# Editing a minibinder against a Brassicaceae OB domain protein

The starting design was a 64-residue minibinder that laid two helices and their connecting loop against a Replication protein A OB domain-containing protein from Brassicaceae. Every structure and binding outcome here was predicted by modelling, not measured.

Target sequence: MKTSEQIPNLSHFNLSHFPDILSQSNVDDVFIDILGEIVGMGEITERKYAGHSTKLLDIQLRDLSETIIECTLWENHAEDVQSYVKNNKTGPVILLGSLMRTKKFNGKISVQNSRFSTKLFLNEEDIDEISEFKKG

Starting design: QNKNYSPATRRVLRIYARILPFARSELARMRANGEDEPKDITPTSLSRRETEILIRTLEARLAQ

Modelled complex:
């Protein structure tokens, strides 16, 4: 409460703390923003839905609290992240995901992109939240 | 409105502004057809209720 910083440092992101995500208290928050380091990445696989083959990529994200969440990326988001990680092997990859969804399956909570709302930013340092994450 | 948003922030605001009318159109279509579930069923598809929530979220972020 002691920060009276300028209002424009208020971003248009409302980041969810990973422990809060995992505690399921935000299952009613259909759309969340997340920020974390990619600490694990699988391979792109395909799954059939309604006769169409849909690409997906599972990754693991770790926030500053050292909490890890599972994240599933679909279609273009899967390809974009895989390409970036494979081409950027010299340092951490920080992902900010805008308007993502939580999913609960077999009692486990993960996050995924939403069909047309999600935008991912990878190491985009003119985003203050990413720059600050890298300092911590 | 006189602040210098980063290029990334301006891009996000532009994206929200483009999504909002699309989400409203999708909601109208679902309501007109009596659909509670998405027309295109994939893991990322939105139900009617989720689309309503998306619209409210976008409105709040754009109203700032």
């Amino acid at each position: 409460m002691k920060t009276s910083e300028q209002i424009p440092n208020l971003s248009h992101f409302n980041l969810s703390h990973f422990p809060d995500i995992l505690s399921q208290s935000n299952v009613d928050d259909v759309f969340i923003d997340i920020l974390g380091e990619i600490v694990g990445m699988g391979e792109i696989t395909e799954r059939k839905y309604a006769g169409h083959s849909t690409k997906l990529l599972d990754i693991q994200l770790r926030d500053l609290s050292e909490t890890i969440i599972e994240c599933t990326l679909w279609e273009n988001h899967a390809e974009d992240v895989q390409s970036y990680v494979k081409n950027n092997k010299t340092g951490p990859v920080i992902l900010l995901g805008s308007l993502m969804r939580t999913k609960k399956f077999n009692g486990k909570i993960s996050v995924q992109n939403s069909r047309f709302s999600t935008k991912l930013f990878l190491n985009e340092e003119d985003i203050d939240e990413i720059s600050e994450f890298k300092k911590g | 409105q006189n602040k210098n948003y980063s290029p990334a922030t301006r891009r996000v605001l532009r994206i929200y502004a483009r999504i909002l009318p699309f989400a409203r159109s999708e909601l109208a279509r679902m309501r007109a057809n009596g659909e509670d579930e998405p027309k295109d069923i994939t893991p990322t598809s939105l139900s009617r209720r989720e689309t309503e929530i998306l619209i409210r979220t976008l409105e709040a972020r754009l109203a700032q």

Binder helix 1 rested on target His12, Phe13, Leu99 and Phe121. The connecting loop crossed target Tyr49 and Trp74, and binder Thr44 paired its backbone with that of target Arg115. Helix 2 covered target Phe31 and formed salt bridges with target Arg101 and Asp33.

Each round was compared with the best design so far, called the reference. Residues belong to the binder unless marked as the target's.

## Round 1: K3Q/D40N/S45G/R61K

The predicted binding outlook for K3Q/D40N/S45G/R61K was neutral, and the reference stayed. Lys61 kept the positive charge of Arg61 and its salt bridge with target Asp33. Asn40 gave up a salt bridge with target Arg115, and Gly45 a backbone hydrogen bond to target Arg101, suggesting that neither bond was essential. Position 3 had no lasting contact either way.

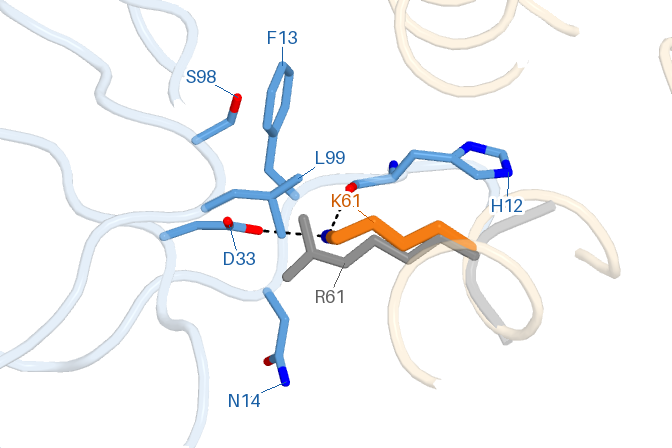
R61K near target His12, Asp33 and Leu99, with the old side chain gray, the new one orange and target residues blue. Each close-up shows one of several predicted models, with close polar atoms joined by dashes; the text counts only contacts that most of the models share.

## Round 2: V12T/A23G

The takeaway for V12T/A23G was that predicted binding deteriorated sharply, and the edits were dropped. Val12 had nestled against target Phe13 and Phe121, while Ala23 grazed target Phe116. The variant could not be placed reliably. A hydroxyl beside aromatic rings may have been costly, or glycine may have loosened helix 1.

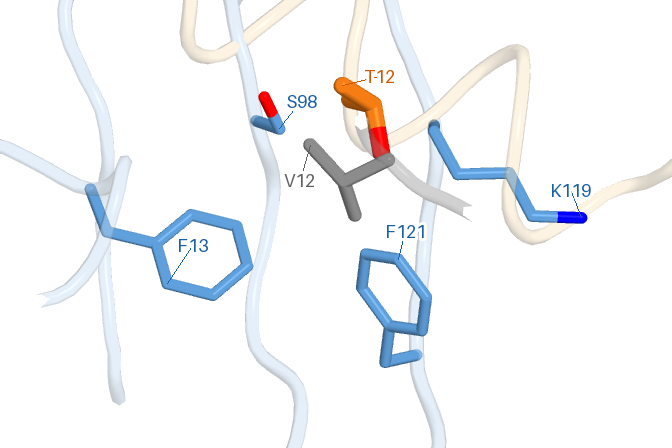
V12T laid onto the earlier design's pose, near target Phe13 and Phe121.

## Round 3: L46P/E50D

Following L46P/E50D, the complex was predicted to be more stable, and this variant became the reference. Leu46 had touched target Phe31, Arg101 and Phe116, whereas Pro46 kept only the last. The shorter Asp50 preserved the salt bridge with target Arg101 and leaned on target Phe31 instead of Val30. Elsewhere, Ile15 reached target Phe121. Proline may have stiffened the loop, although neither edit was tested alone.

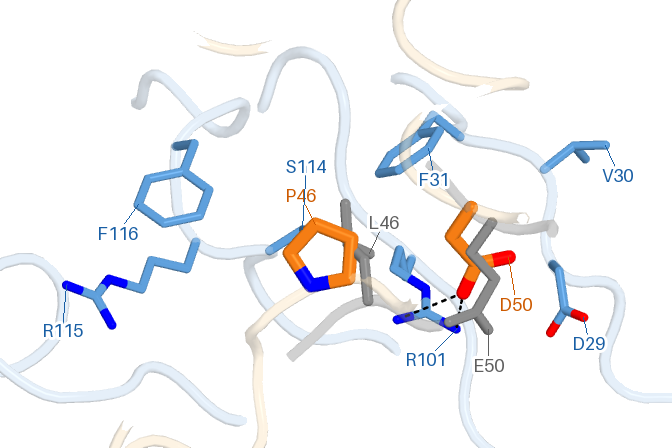
L46P/E50D near target Phe31, Arg101 and Phe116.

## Round 4: L54N/Q64I

With L54N/Q64I made, the binder was expected to bind far worse, so the reference stood. Asn54 still met target Phe31 and now hydrogen-bonded to target Ser117, but that bond may not have repaid the cost of burying an amide where leucine had been. Ile64 also lost the contacts of Gln64 with target Ser11 and His12.

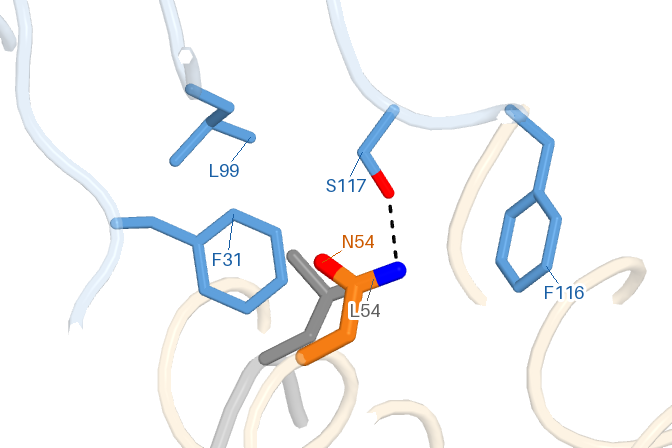
L54N near target Phe31 and Ser117.

## Round 5: Y16I/S45I/R49S/D50E

Following Y16I/S45I/R49S/D50E, the binder was predicted to bind much more weakly, and the variant was discarded. Tyr16 had hydrogen-bonded to target Ser98 and the backbone of target His12; Ile16 retained only the packing against target Leu99. Glu50 kept its salt bridge but left target Phe31, Ile45 engaged target Arg101 and Arg115, and position 49 remained free. The binder also shifted. Losing the tyrosine's ring and hydroxyl was one plausible cause.

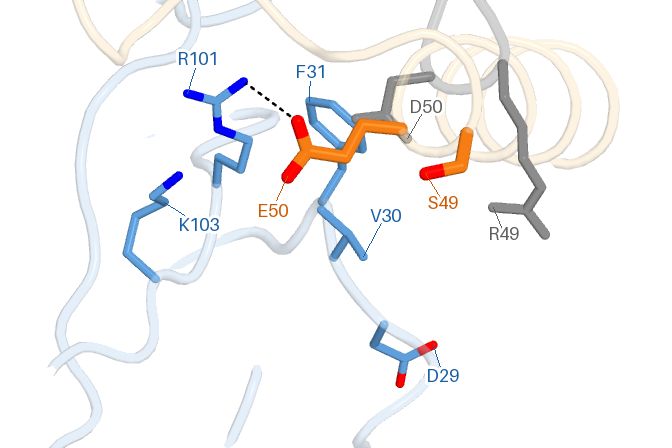
R49S/D50E near target Asp29, Phe31 and Arg101.

## Round 6: V12I/D50Q

The binder was modified through V12I/D50Q, and its predicted affinity held steady, leaving the reference unchanged. Ile12 met target Phe13 and Phe121 as valine had. Gln50 stayed against target Phe31 and replaced the salt bridge to target Arg101 with a hydrogen bond and packing, suggesting that a negative charge was optional here.

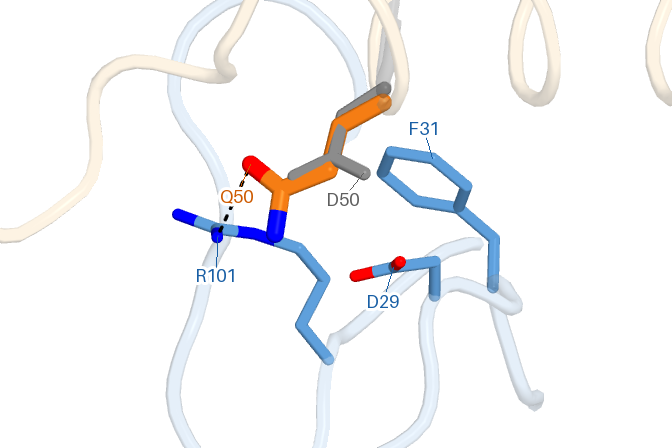
D50Q near target Asp29, Phe31 and Arg101.

## Round 7: Y5N/P43W

For Y5N/P43W, the computed binding outlook was neutral, and neither edit was kept. Asn5 lost the tyrosine's contact with target His12. Trp43 lay against target Tyr49 and Trp74 like the proline before it, and also reached target Arg47. This aromatic patch apparently had room for a large ring, though a gain and a loss could have cancelled.

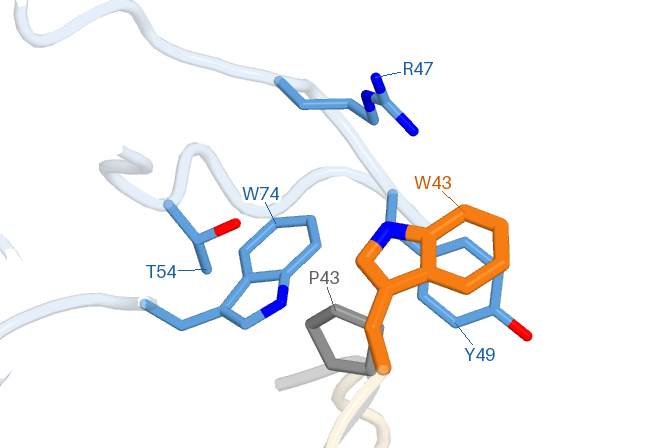
P43W near target Arg47, Tyr49 and Trp74.

## Round 8: R11N/V12N

The upshot of R11N/V12N was a steep decline in predicted binding, and the reference remained. Asn11 lost the arginine's salt bridge with target Glu124. Asn12 hydrogen-bonded to target His12 and still touched target Phe121, but left target Phe13. As in round 2, a polar residue seemed ill suited to position 12, although the missing charge pair could also have mattered.

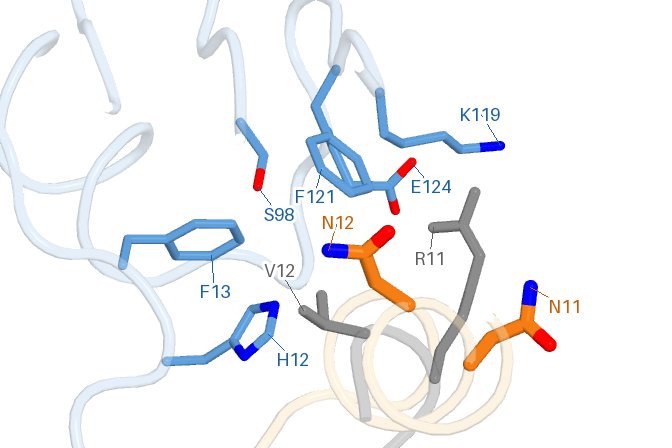
R11N/V12N near target His12, Phe13, Phe121 and Glu124.

## Round 9: L13S/I15Q

After L13S/I15Q, the modelled complex was less stable, and the edits were set aside. Leu13 had rested on target His12, and Ile15 on target Lys119 and Phe121. Ser13 only brushed target Leu10, Gln15 only skimmed target Phe116 and Lys119, and the binder moved. The polar replacements probably eroded the hydrophobic face that seated helix 1.

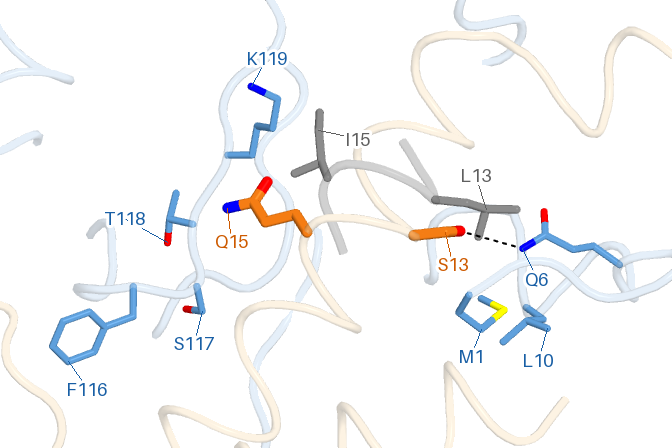
L13S/I15Q near target Leu10, Phe116 and Lys119.

## Round 10: Y16N/L54F

With Y16N/L54F in place, the binder was expected to bind far worse, and the reference was retained. Asn16 traded the tyrosine's contacts with target His12, Ser98 and Leu99 for a hydrogen bond to target Ser117. Phe54 kept the leucine's partners and added target Leu99 and Phe116. Either that added packing failed to offset the lost tyrosine, or the larger ring itself fitted poorly.

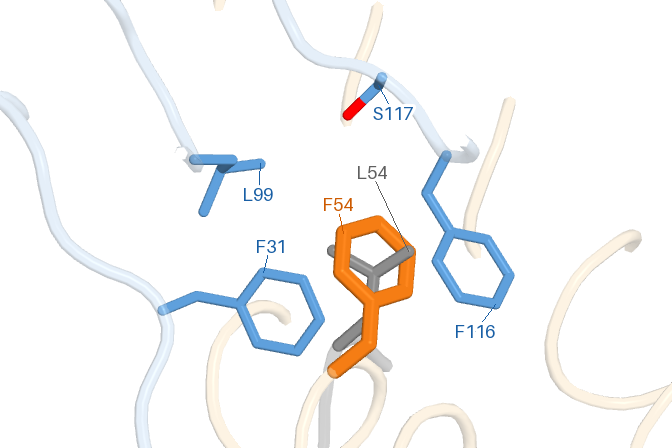
L54F near target Phe31, Leu99, Phe116 and Ser117.

## Round 11: V12I/F22I/I41P/D50Q

Following V12I/F22I/I41P/D50Q, the binder was predicted to bind more strongly and became the reference. Ile12 held target Phe13 but not Phe121, and Gln50 again hydrogen-bonded to target Arg101. Ile22 stayed on target Phe116, while position 41 moved from target His52 to Tyr49. Nearby, Pro43 gained target Thr54 and the Thr44 backbone bonded to target Arg101, though Asp40 lost its salt bridge.

Because V12I/D50Q alone had been neutral, the gain probably required F22I, I41P or both, perhaps through a better-shaped loop.

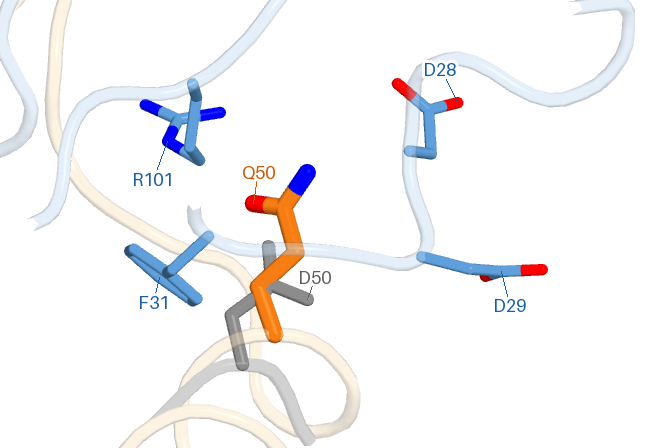
D50Q near target Asp28, Phe31 and Arg101.

## Round 12: S6R/Q64A

S6R/Q64A modified the binder, and its computed affinity held level, so the reference stayed. Unlike Ser6, Arg6 formed a salt bridge with target Asp128. Ala64, like the glutamine, made only glancing contact around target His12. Peripheral charge pairs compete with water, which may explain why the new one brought no evident benefit.

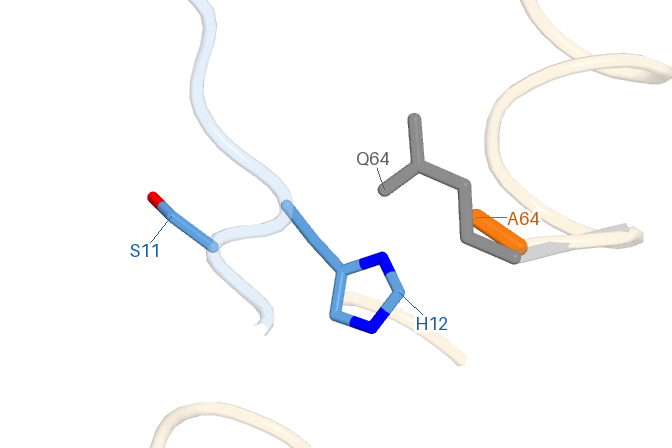
Q64A near target Ser11 and His12.

## Round 13: A8M/P43R/S45F/L54F

The predicted binding outlook for A8M/P43R/S45F/L54F was strongly negative, and the variant was rejected. Ala8 had sat against target Asp126 and Ile127, Pro43 against target Tyr49, Thr54 and Trp74, and Leu54 against target Phe31 and Ser117; Ser45 had made little contact. Every replacement was larger, so crowding was possible, but no dependable pose emerged to locate the cause.

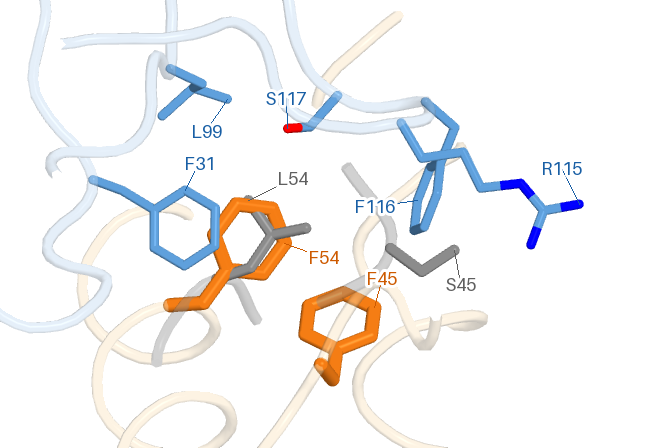
S45F/L54F near target Phe31, Arg115 and Phe116.

## Round 14: R18D/E35L

The takeaway for R18D/E35L was that predicted binding improved, and both edits entered the reference. Neither position engaged the target consistently before or after. Elsewhere, Tyr5 regained target His12, while Tyr16 lost its hydrogen bond to target Ser98. These contacts did not explain the gain.

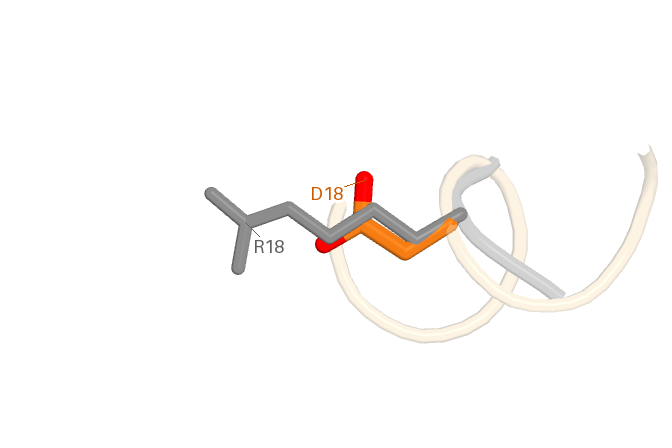
R18D, with no target residue close enough to be drawn.

## Round 15: R49W/L58D

Following R49W/L58D, the complex was predicted to be far less stable, and the edits were dropped. No trustworthy placement was found. Tryptophan could not reproduce the salt bridge that Arg49 by then made with target Asp29. Leu58 had only grazed target Leu99, but aspartate may have brought charge too near that hydrophobic surface or disturbed the binder's fold.

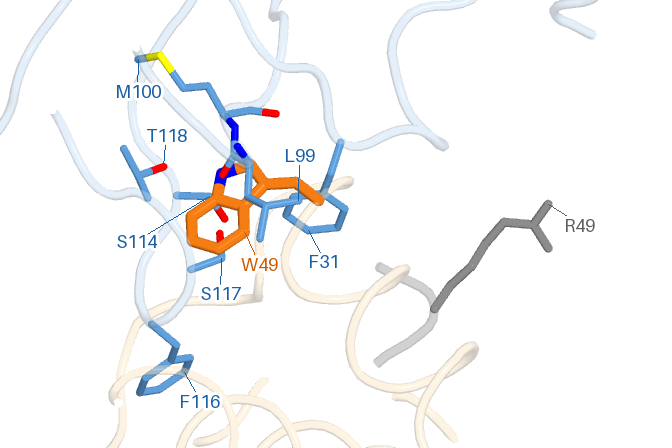
R49W laid onto the earlier design's pose, with target Phe31, Leu99 and Phe116.

## Round 16: R11Q/I12T/T42I/R61Q

Once R11Q/I12T/T42I/R61Q was made, the binder was expected to bind far worse, and the reference stood. Gln11 lost salt bridges with target Glu124 and Asp126. Gln61 lost target Asp33 and Leu99, making only a backbone hydrogen bond to target His12. Thr12 left target Phe13, whereas Ile42 stayed on target Arg115. Lost charge pairing and thinner hydrophobic packing probably both contributed.

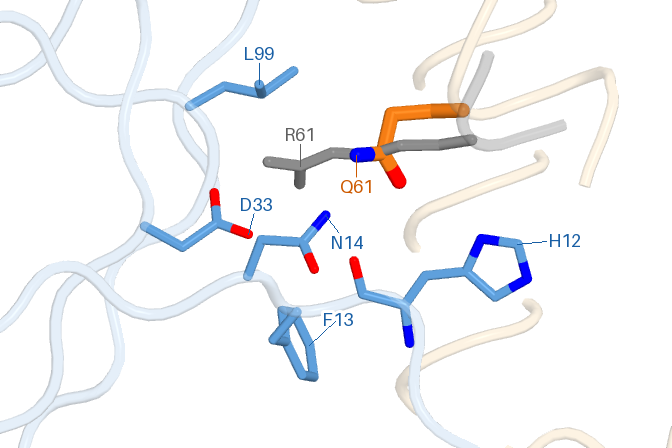
R61Q near target His12, Asp33 and Leu99.

## Final design and what the target wants

The best design came from round 14. It carried V12I/R18D/F22I/E35L/I41P/L46P/E50Q, had a confidently modelled interface and was predicted to bind far better than the start.

Final design: QNKNYSPATRRILRIYADILPIARSELARMRANGLDEPKDPTPTSPSRRQTEILIRTLEARLAQ

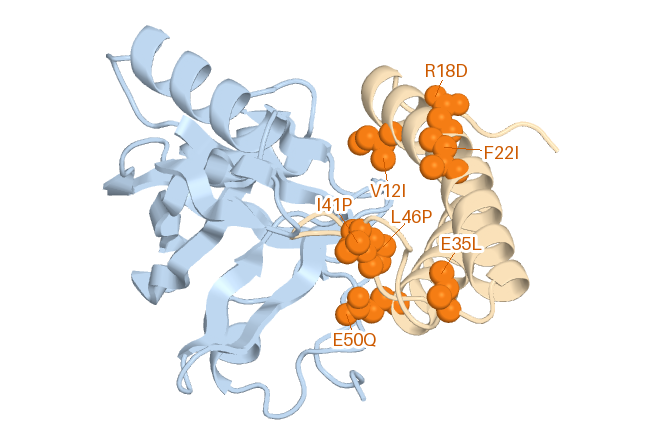
The whole final complex, with the target pale blue, the binder pale orange and side chains that differ from the start as orange spheres.

Because edits came in groups, preferences at single positions remained inferences. On helix 1, the predictions favored a hydrophobic face toward target His12, Phe13, Leu99 and Phe121: valine or isoleucine at 12, with Leu13, Ile15 and Tyr16. On helix 2, they favored Leu54 against target Phe31, and aspartate or glutamine at 50 to engage target Arg101. The favored loop had prolines at 41 and 46, proline or tryptophan at 43 against target Tyr49 and Trp74, and the never-edited Thr44 paired with target Arg115.

The predictions also favored positive charges opposite acidic target residues: Arg11 for target Glu124 and Asp126, arginine or lysine at 61 for target Asp33, and possibly Arg49 for target Asp29. They disfavored variants that put polar residues at 12, 13, 15, 54 or 58, replaced Tyr16, neutralized Arg11 or enlarged several interface side chains at once.